Researcher: The target is a PAAR domain-containing protein from Betaproteobacteria, possibly just one domain of it, and the binder is a nanobody.

Target sequence: MAQRPVIRKGDTTSHGGVVVTGDETVVIFGQPMARVGDQVTCPRCNGTHVIVEGIETTGSDRKTALEGMKTSCGATLIASQRFYQLG

Starting nanobody: QVQLQESGGGLVQAGGSLRLSCAASGGTSSLYIMGWFRQAPGKEREFVAASSWNGIVEYYADSVRGRFTISRDNAKNTVYLEMNSLKPEDTAVYYCAADRRDGLGVRRSSWYSFWGQGTQVTVSS

This is the structural model for those sequences.
């Protein structure tokens, strides 16, 4: 399976948004791991949006978000670290 | 034979801090995961925290996140648990655990092949 970087709180989107929540029980280089349902801002689209894609893992209660996955407004997630990848 | 030795346990007042150490010896170059479990009287052993071999990923039980910090010094083959804002509910024997395998079962005690003898932490009110 192709490996992709894991998304964290603070990572950005293709719409210029920012992931603003994460799983505080799983910390990657000092930032919480992002999951399906975590909140994302979007300057292009009104309102607050959420991550809608992820993969199953045993590290969290919700699916883990990876680079290239989508938000509810159609933005794609952009990772700020490339060392921890899943697939 | 991997051997794990805990230190740093003791008696502390609620709200206080304590730092546990666990030194590994004997064939330690391939330990993927090192971490901590705890067991209070009458309860099952529960996951506390773990750190991957390169320190990139840290895992925490929900009950300790924000209060406990795990760190790892691979040059010394040692894992540390800094415990802050301690509560009487944190009273337990704390066990160091480690395993060589890469995998996602790190929150389960059955994942870990190597265990220390435990160190008592007692938090008084």
């Amino acid at each position: 399976m192709a490996q992709r970087p894991v998304i964290r709180k603070g990572d950005t989107t293709s719409h210029g948004g920012v992931v603003v929540t994460g799983d505080e029980t799983v910390v990657i280089f000092g930032q919480p791991m992002a999951r399906v349902g975590d909140q994302v801002t979007c300057p292009r689209c009104n309102g607050t949006h959420v991550i809608v894609e992820g993969i199953e893992t045993t590290g969290s209660d919700r699916k883990t978000a990876l680079e290239g996955m989508k938000t509810s407004c159609g933005a794609t997630l952009i990772a700020s670290q490339r060392f921890y990848q899943l697939g | 034979q991997v051997q794990l030795q805990e230190s740093g346990g003791g008696l502390v007042q609620a709200g206080g801090s304590l730092r546990l150490s666990c030194a590994a010896s004997g064939g330690t170059s391939s330990l993927y995961i090192m971490g901590w479990f705890r067991q209070a009287p009458g309860k099952e052993r529960e996951f506390v925290a773990a750190s991957s071999w390169n320190g990139i990923v840290e895992y925490y039980a929900d009950s300790v996140r924000g209060r406990f910090t795990i760190s790892r010094d691979n040059a010394k083959n040692t894992v540390y648990l800094e415990m802050n804002s301690l509560k009487p509910e944190d009273t337990a024997v704390y066990y160091c655990a480690a395993d060589r395998r890469d995998g996602l079962g790190v929150r389960r005690s059955s994942w870990y092949s190597f265990w220390g003898q435990g160190t008592q932490v007692t938090v008084s009110s």

Where is the site?

Modeller: It centres on the target's Glu24 to Phe29, a short strand with flanking loops, and extends to Thr58, Gly59 and Tyr84. Binder residues 56 to 60, mostly in CDR2, pair with that stretch through backbone hydrogen bonds, while CDR3 supplies Leu104 and Arg107. Numbering runs sequentially along each chain, without an antibody scheme. Every structure and effect on binding here is computed, not measured.

Researcher: What do Y59F and R107G do in the first round?

Modeller: They are predicted to impair binding, so the starting design remains the current lead. There, binder Tyr59 rests against target Val26, and Arg107 hydrogen-bonds to target Thr25 and Gly59. The variant cannot be placed reliably. Glycine lacks a side chain for those bonds, which is a plausible cause.

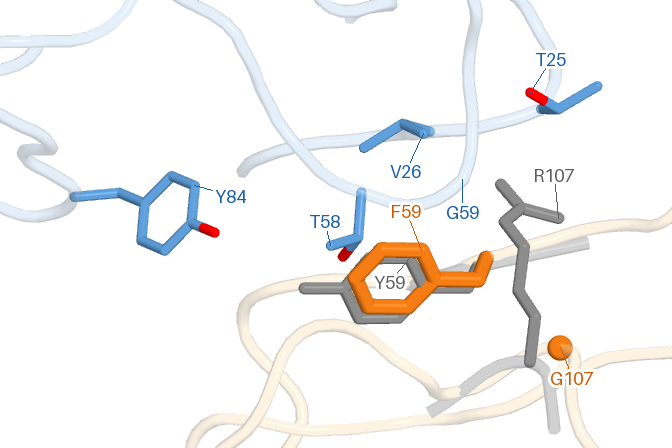
Y59F and R107G near target Thr25, Val26 and Gly59, with old side chains gray, new ones orange and target residues blue. These views use one predicted model apiece and draw its polar contacts as dashes; the discussion ignores those that don't recur across predictions.

Researcher: What about V57T with E58G?

Modeller: Predicted binding is greatly reduced, and the binder's position becomes uncertain. Its Val57 normally lies against target Ile28 and Tyr84, while Glu58 pairs its backbone with target Val27. Threonine brings a hydroxyl to a hydrophobic patch and glycine loosens the strand, so either could be responsible.

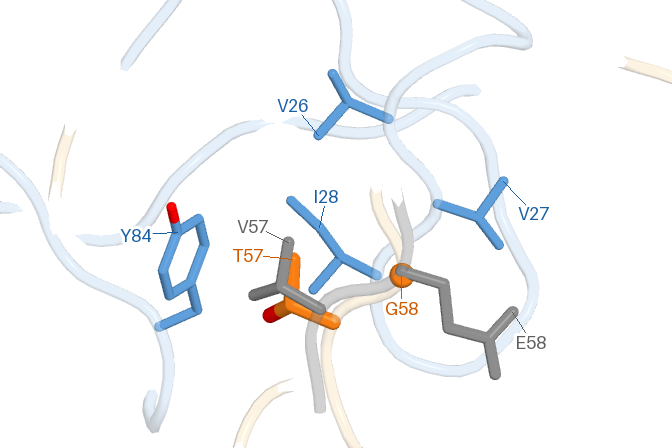
V57T and E58G beside target Val27, Ile28 and Tyr84.

Researcher: And N54M with Y59F?

Modeller: This pair is predicted to improve binding and is carried forward. Binder Phe59 meets target Val26 as tyrosine does, and position 54 has no lasting target contact before or after. A ring without a hydroxyl may suit the nonpolar valine, but the contacts do not reveal which replacement helps.

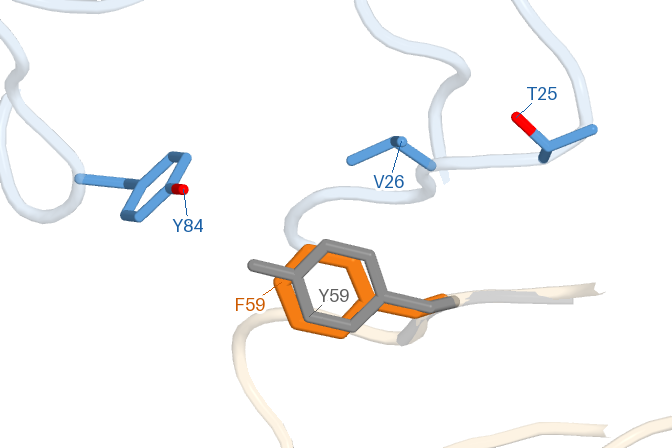
Y59F with target Thr25, Val26 and Tyr84.

Researcher: How do E58D and F59Y compare with the current lead?

Modeller: Predicted binding is reduced. Binder Asp58 keeps the backbone bond to target Val27, and Tyr59 still meets Val26, but the binder's Arg65 loses a contact with target Thr25. Aspartate generally favors strands less than glutamate does, which might contribute, as might the restored hydroxyl.

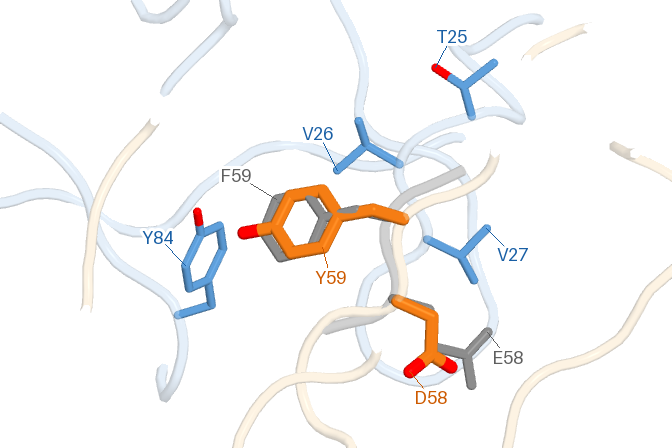
E58D and F59Y alongside target Thr25, Val26 and Val27.

Researcher: What follows from F59L and R107M?

Modeller: They are predicted to impair binding severely, and no dependable arrangement emerges. Leucine removes the aromatic ring facing target Val26. Methionine is long like arginine but cannot reproduce its hydrogen bonds to target Thr25, so length alone may be insufficient at binder position 107.

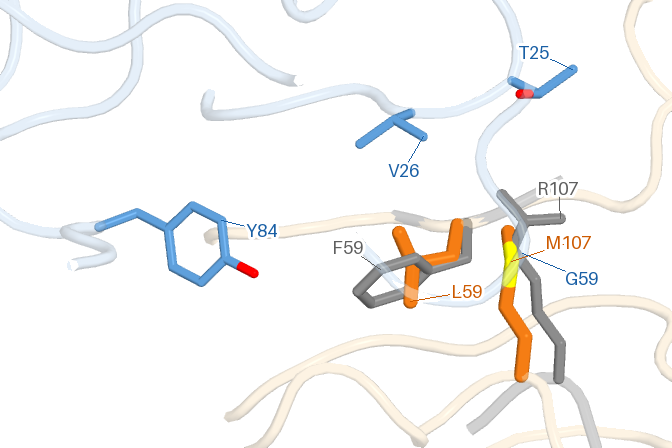
F59L and R107M near target Thr25, Val26 and Gly59.

Researcher: How does the round with G105N and W111D go?

Modeller: Predicted binding is improved, making this the current lead. Binder Asn105 grazes target Thr58, whereas glycine has no steady contact. Position 111 has none with either side chain, and the binder's Arg65 loses its contact with target Thr25. This hardly explains the gain, though an effect on CDR3's shape is possible.

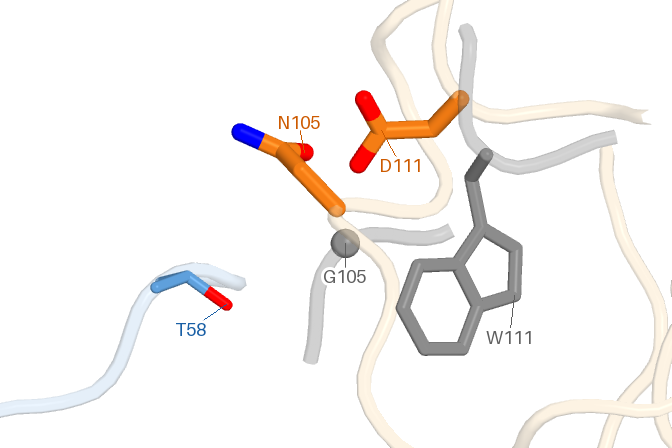
G105N and W111D with target Thr58.

Researcher: What about F59L together with N105T?

Modeller: The combination is predicted to impair binding. Binder Thr105 sits more fully against target Thr58, Leu59 retains target Val26, and Glu58 gains packing against target Val27. However, binder Val57 loses target Ile28. That hydrophobic contact, or the ring at 59, may matter more than the additions.

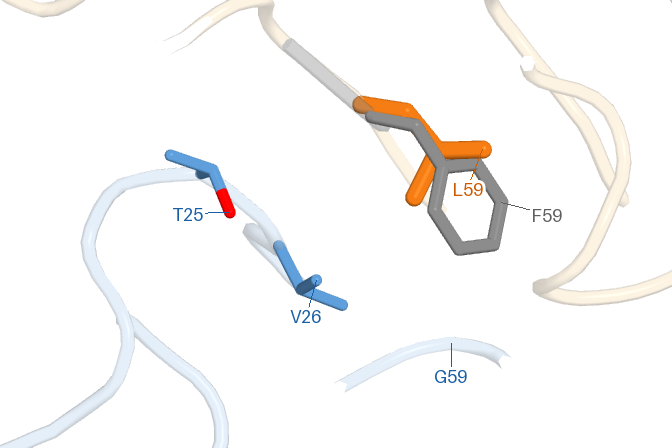
F59L beside target Thr25, Val26 and Gly59.

Researcher: And V57Y with E58M?

Modeller: Predicted binding falls sharply, with no trustworthy placement of the binder. Tyrosine may be too bulky for the spot valine fills against target Ile28 and Tyr84, perhaps disturbing the neighboring backbone bond to Val27. Methionine's share cannot be separated.

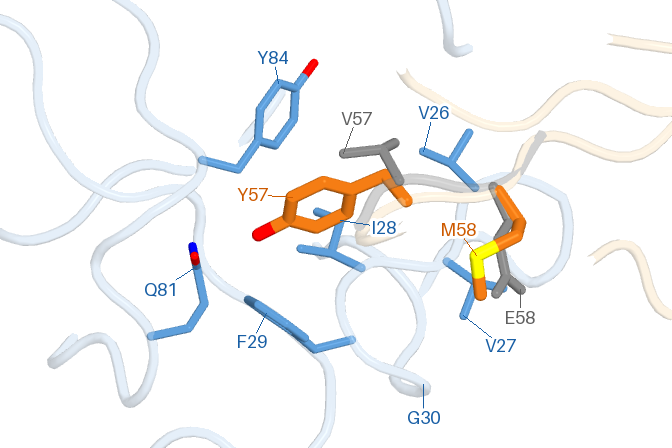
V57Y and E58M overlaid on the earlier design's pose, near target Val27, Ile28 and Tyr84.

Researcher: What do W53H and V106A do?

Modeller: They are predicted to improve binding, and both join the current lead. Binder His53 lies against target Tyr84, as tryptophan does, while neither valine nor alanine at 106 steadily touches the target. The smaller, more polar ring may fit better, or alanine may act indirectly through CDR3; the contacts leave this open.

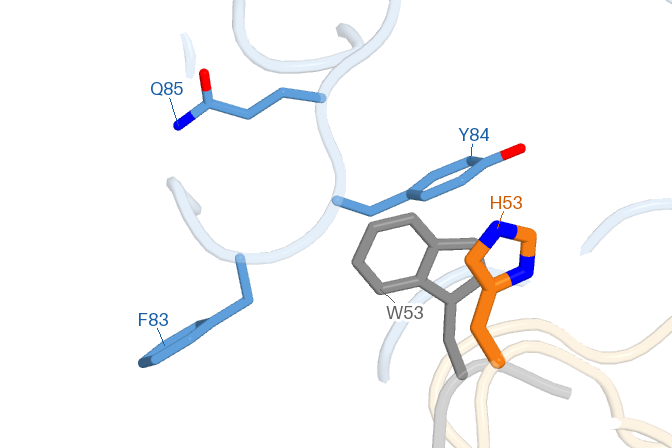
W53H with target Phe83, Tyr84 and Gln85.

Researcher: How do I56L and L104F fare?

Modeller: Predicted binding is reduced. Binder Leu56 preserves both the packing and the backbone bond with target Phe29. Position 104 goes from brushing target Thr58 to a backbone hydrogen bond with it, and binder Asn105 settles against it too. These contacts do not explain the decline, though isoleucine's branching near the backbone may support the strand pairing better.

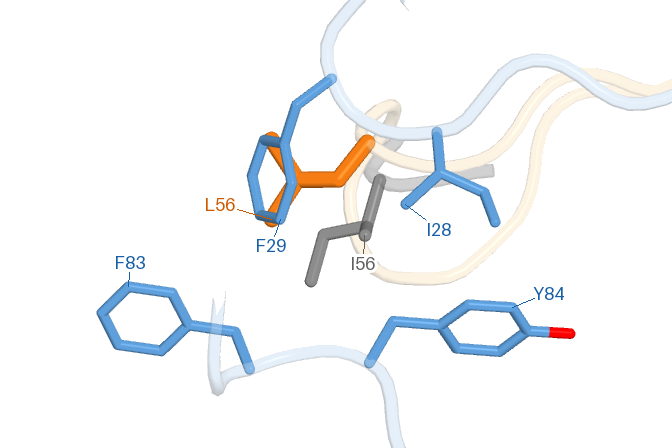
I56L near target Ile28, Phe29 and Tyr84.

Researcher: What happens with E58G and F59P?

Modeller: They are predicted to impair binding greatly, leaving the complex poorly defined. In the current lead, Glu58 bonds to the backbone of target Val27, and Phe59 touches target Val26 and Gly59. Flexible glycine and rigid proline both tend to disrupt strands, so the pairing probably suffers along with the loss of the aromatic ring.

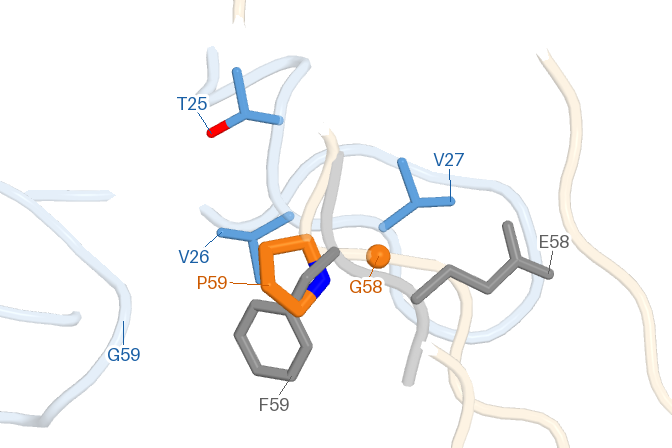
E58G and F59P superimposed on the earlier design's pose, beside target Val26, Val27 and Gly59.

Researcher: And V57T with E58G again, now on this lead?

Modeller: Predicted binding is again much reduced, with no reliable docking. The replacements gained since apparently cannot compensate for altering the residues that meet target Val27, Ile28 and Tyr84.

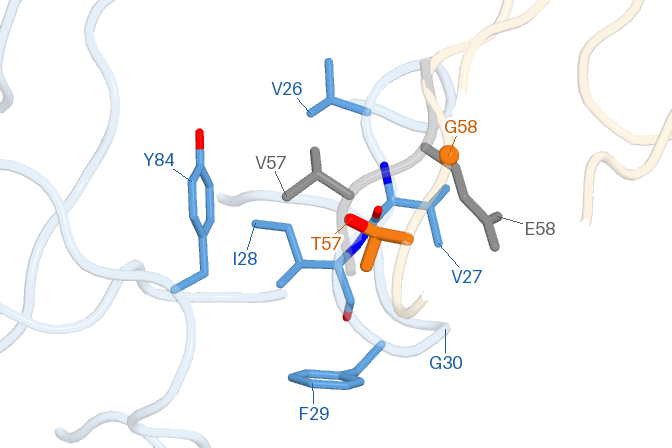
V57T and E58G laid over the earlier design's pose, with target Val27, Ile28 and Tyr84.

Researcher: What about H53Y and R107T?

Modeller: This pair is predicted to impair binding strongly, and the binder's placement is unresolved. Tyrosine enlarges the ring facing target Tyr84, while threonine is probably too short to make arginine's hydrogen bonds to target Thr25 and Gly59. The latter reading fits the earlier rounds that remove Arg107.

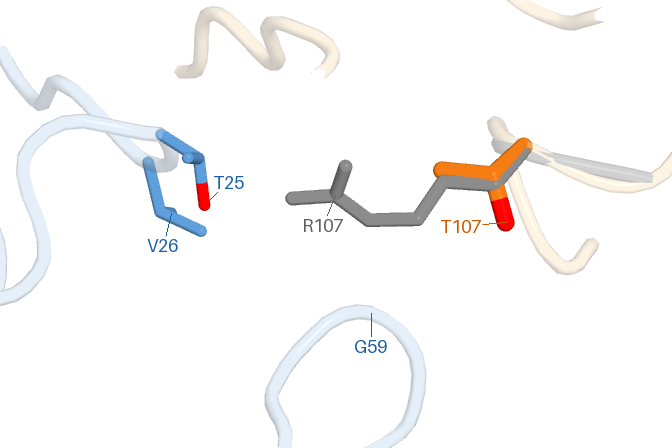
R107T set onto the earlier design's pose, near target Thr25, Val26 and Gly59.

Researcher: How does E58N with R107F turn out?

Modeller: Predicted binding drops steeply. Binder Asn58 keeps the backbone bond to target Val27, and Phe107 leans on target Gly59, but arginine's hydrogen bonds disappear. Binder Tyr60 also stops packing against target Thr25. Nonpolar contact seems a poor substitute where the target's backbone offers hydrogen-bond acceptors.

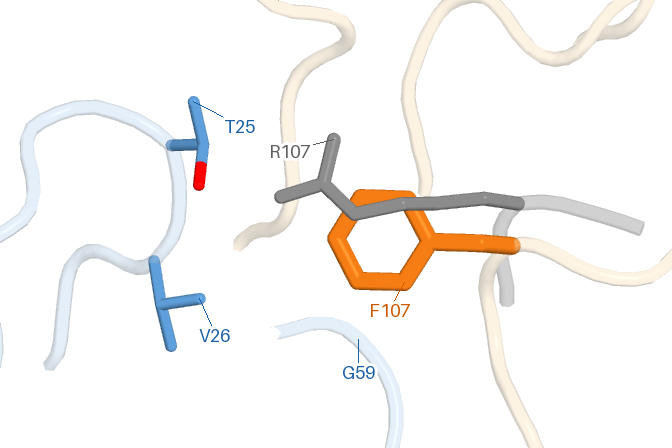
R107F beside target Thr25, Val26 and Gly59.

Researcher: And E58W with F59Y?

Modeller: Together they are predicted to impair binding markedly. Binder Trp58 keeps the backbone bond to target Val27 and adds packing there, while Tyr59 holds target Val26 but loses Gly59. The cost could come from that loss, from tryptophan's bulk or from removing glutamate's charge.

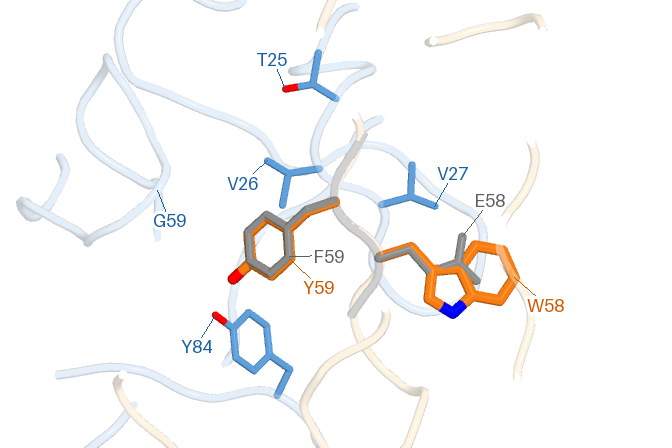
E58W and F59Y with target Val26, Val27 and Gly59.

Researcher: What do V57A and F59W give?

Modeller: Predicted binding is reduced. Binder Ala57 reaches target Tyr84 but no longer Ile28, and Trp59 touches target Val26 but no longer Gly59. Binder Ile56 gains contact with target Tyr84 as His53 loses it, and Asn105 gains packing against target Thr58. Alanine may underfill its space, while tryptophan may be oversized.

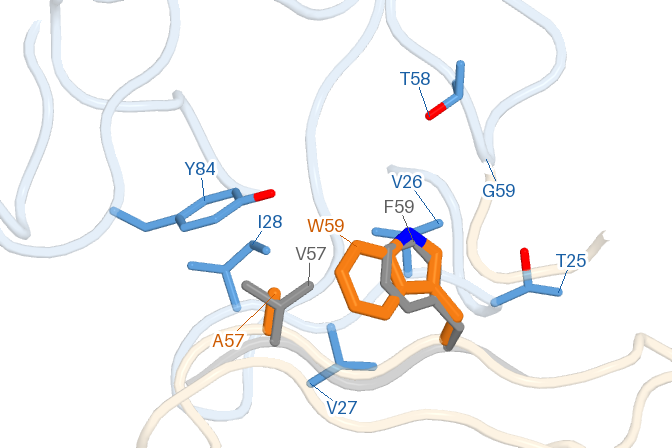
V57A and F59W among target Val26, Ile28, Gly59 and Tyr84.

Researcher: What about I56T and V57E?

Modeller: They are predicted to impair binding heavily. Yet binder Thr56 retains the packing and backbone bond with target Phe29, and Glu57 still meets target Ile28 and Tyr84, adding a hydrogen bond to the latter. The likely cost is stripping water from polar and charged groups to set them against hydrophobic side chains.

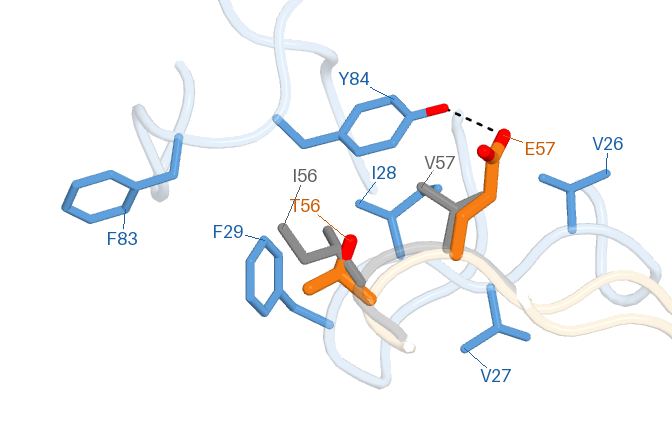
I56T and V57E near target Ile28, Phe29 and Tyr84.

Researcher: Which design is best overall?

Modeller: The one carrying W53H, N54M, Y59F, G105N, V106A and W111D. Its predicted binding is greatly improved over the start, and its interface is modelled with confidence.

Final sequence: QVQLQESGGGLVQAGGSLRLSCAASGGTSSLYIMGWFRQAPGKEREFVAASSHMGIVEFYADSVRGRFTISRDNAKNTVYLEMNSLKPEDTAVYYCAADRRDGLNARRSSDYSFWGQGTQVTVSS

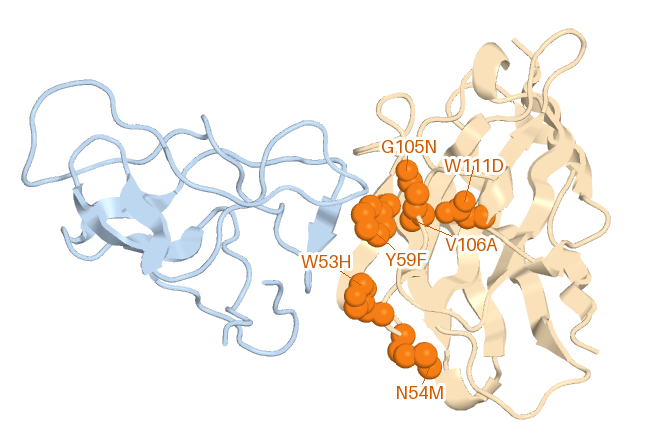
The whole final complex, with the target pale blue, the binder pale orange and side chains that differ from the start as orange spheres.

Researcher: What does this target want from a binder?

Modeller: The predictions favor backbone pairing of binder Ile56, Glu58 and Tyr60 with target Phe29, Val27 and Thr25, respectively. Along that stretch they prefer closely fitted hydrophobic side chains: isoleucine at 56 against target Phe29, valine at 57 against target Ile28 and Tyr84, and phenylalanine at 59 against target Val26 and Gly59. They also favor glutamate at 58 and a long hydrogen-bond donor, arginine, at 107 to reach target Thr25 and Gly59. At the edges, binder His53 meets target Tyr84, and Arg65 meets target Glu24.

Because replacements come in pairs, each preference is an inference. On that basis, the predictions argue against glycine or proline in the paired strand, polar or differently sized residues at 57, and removing Arg107, even when a replacement adds a new contact.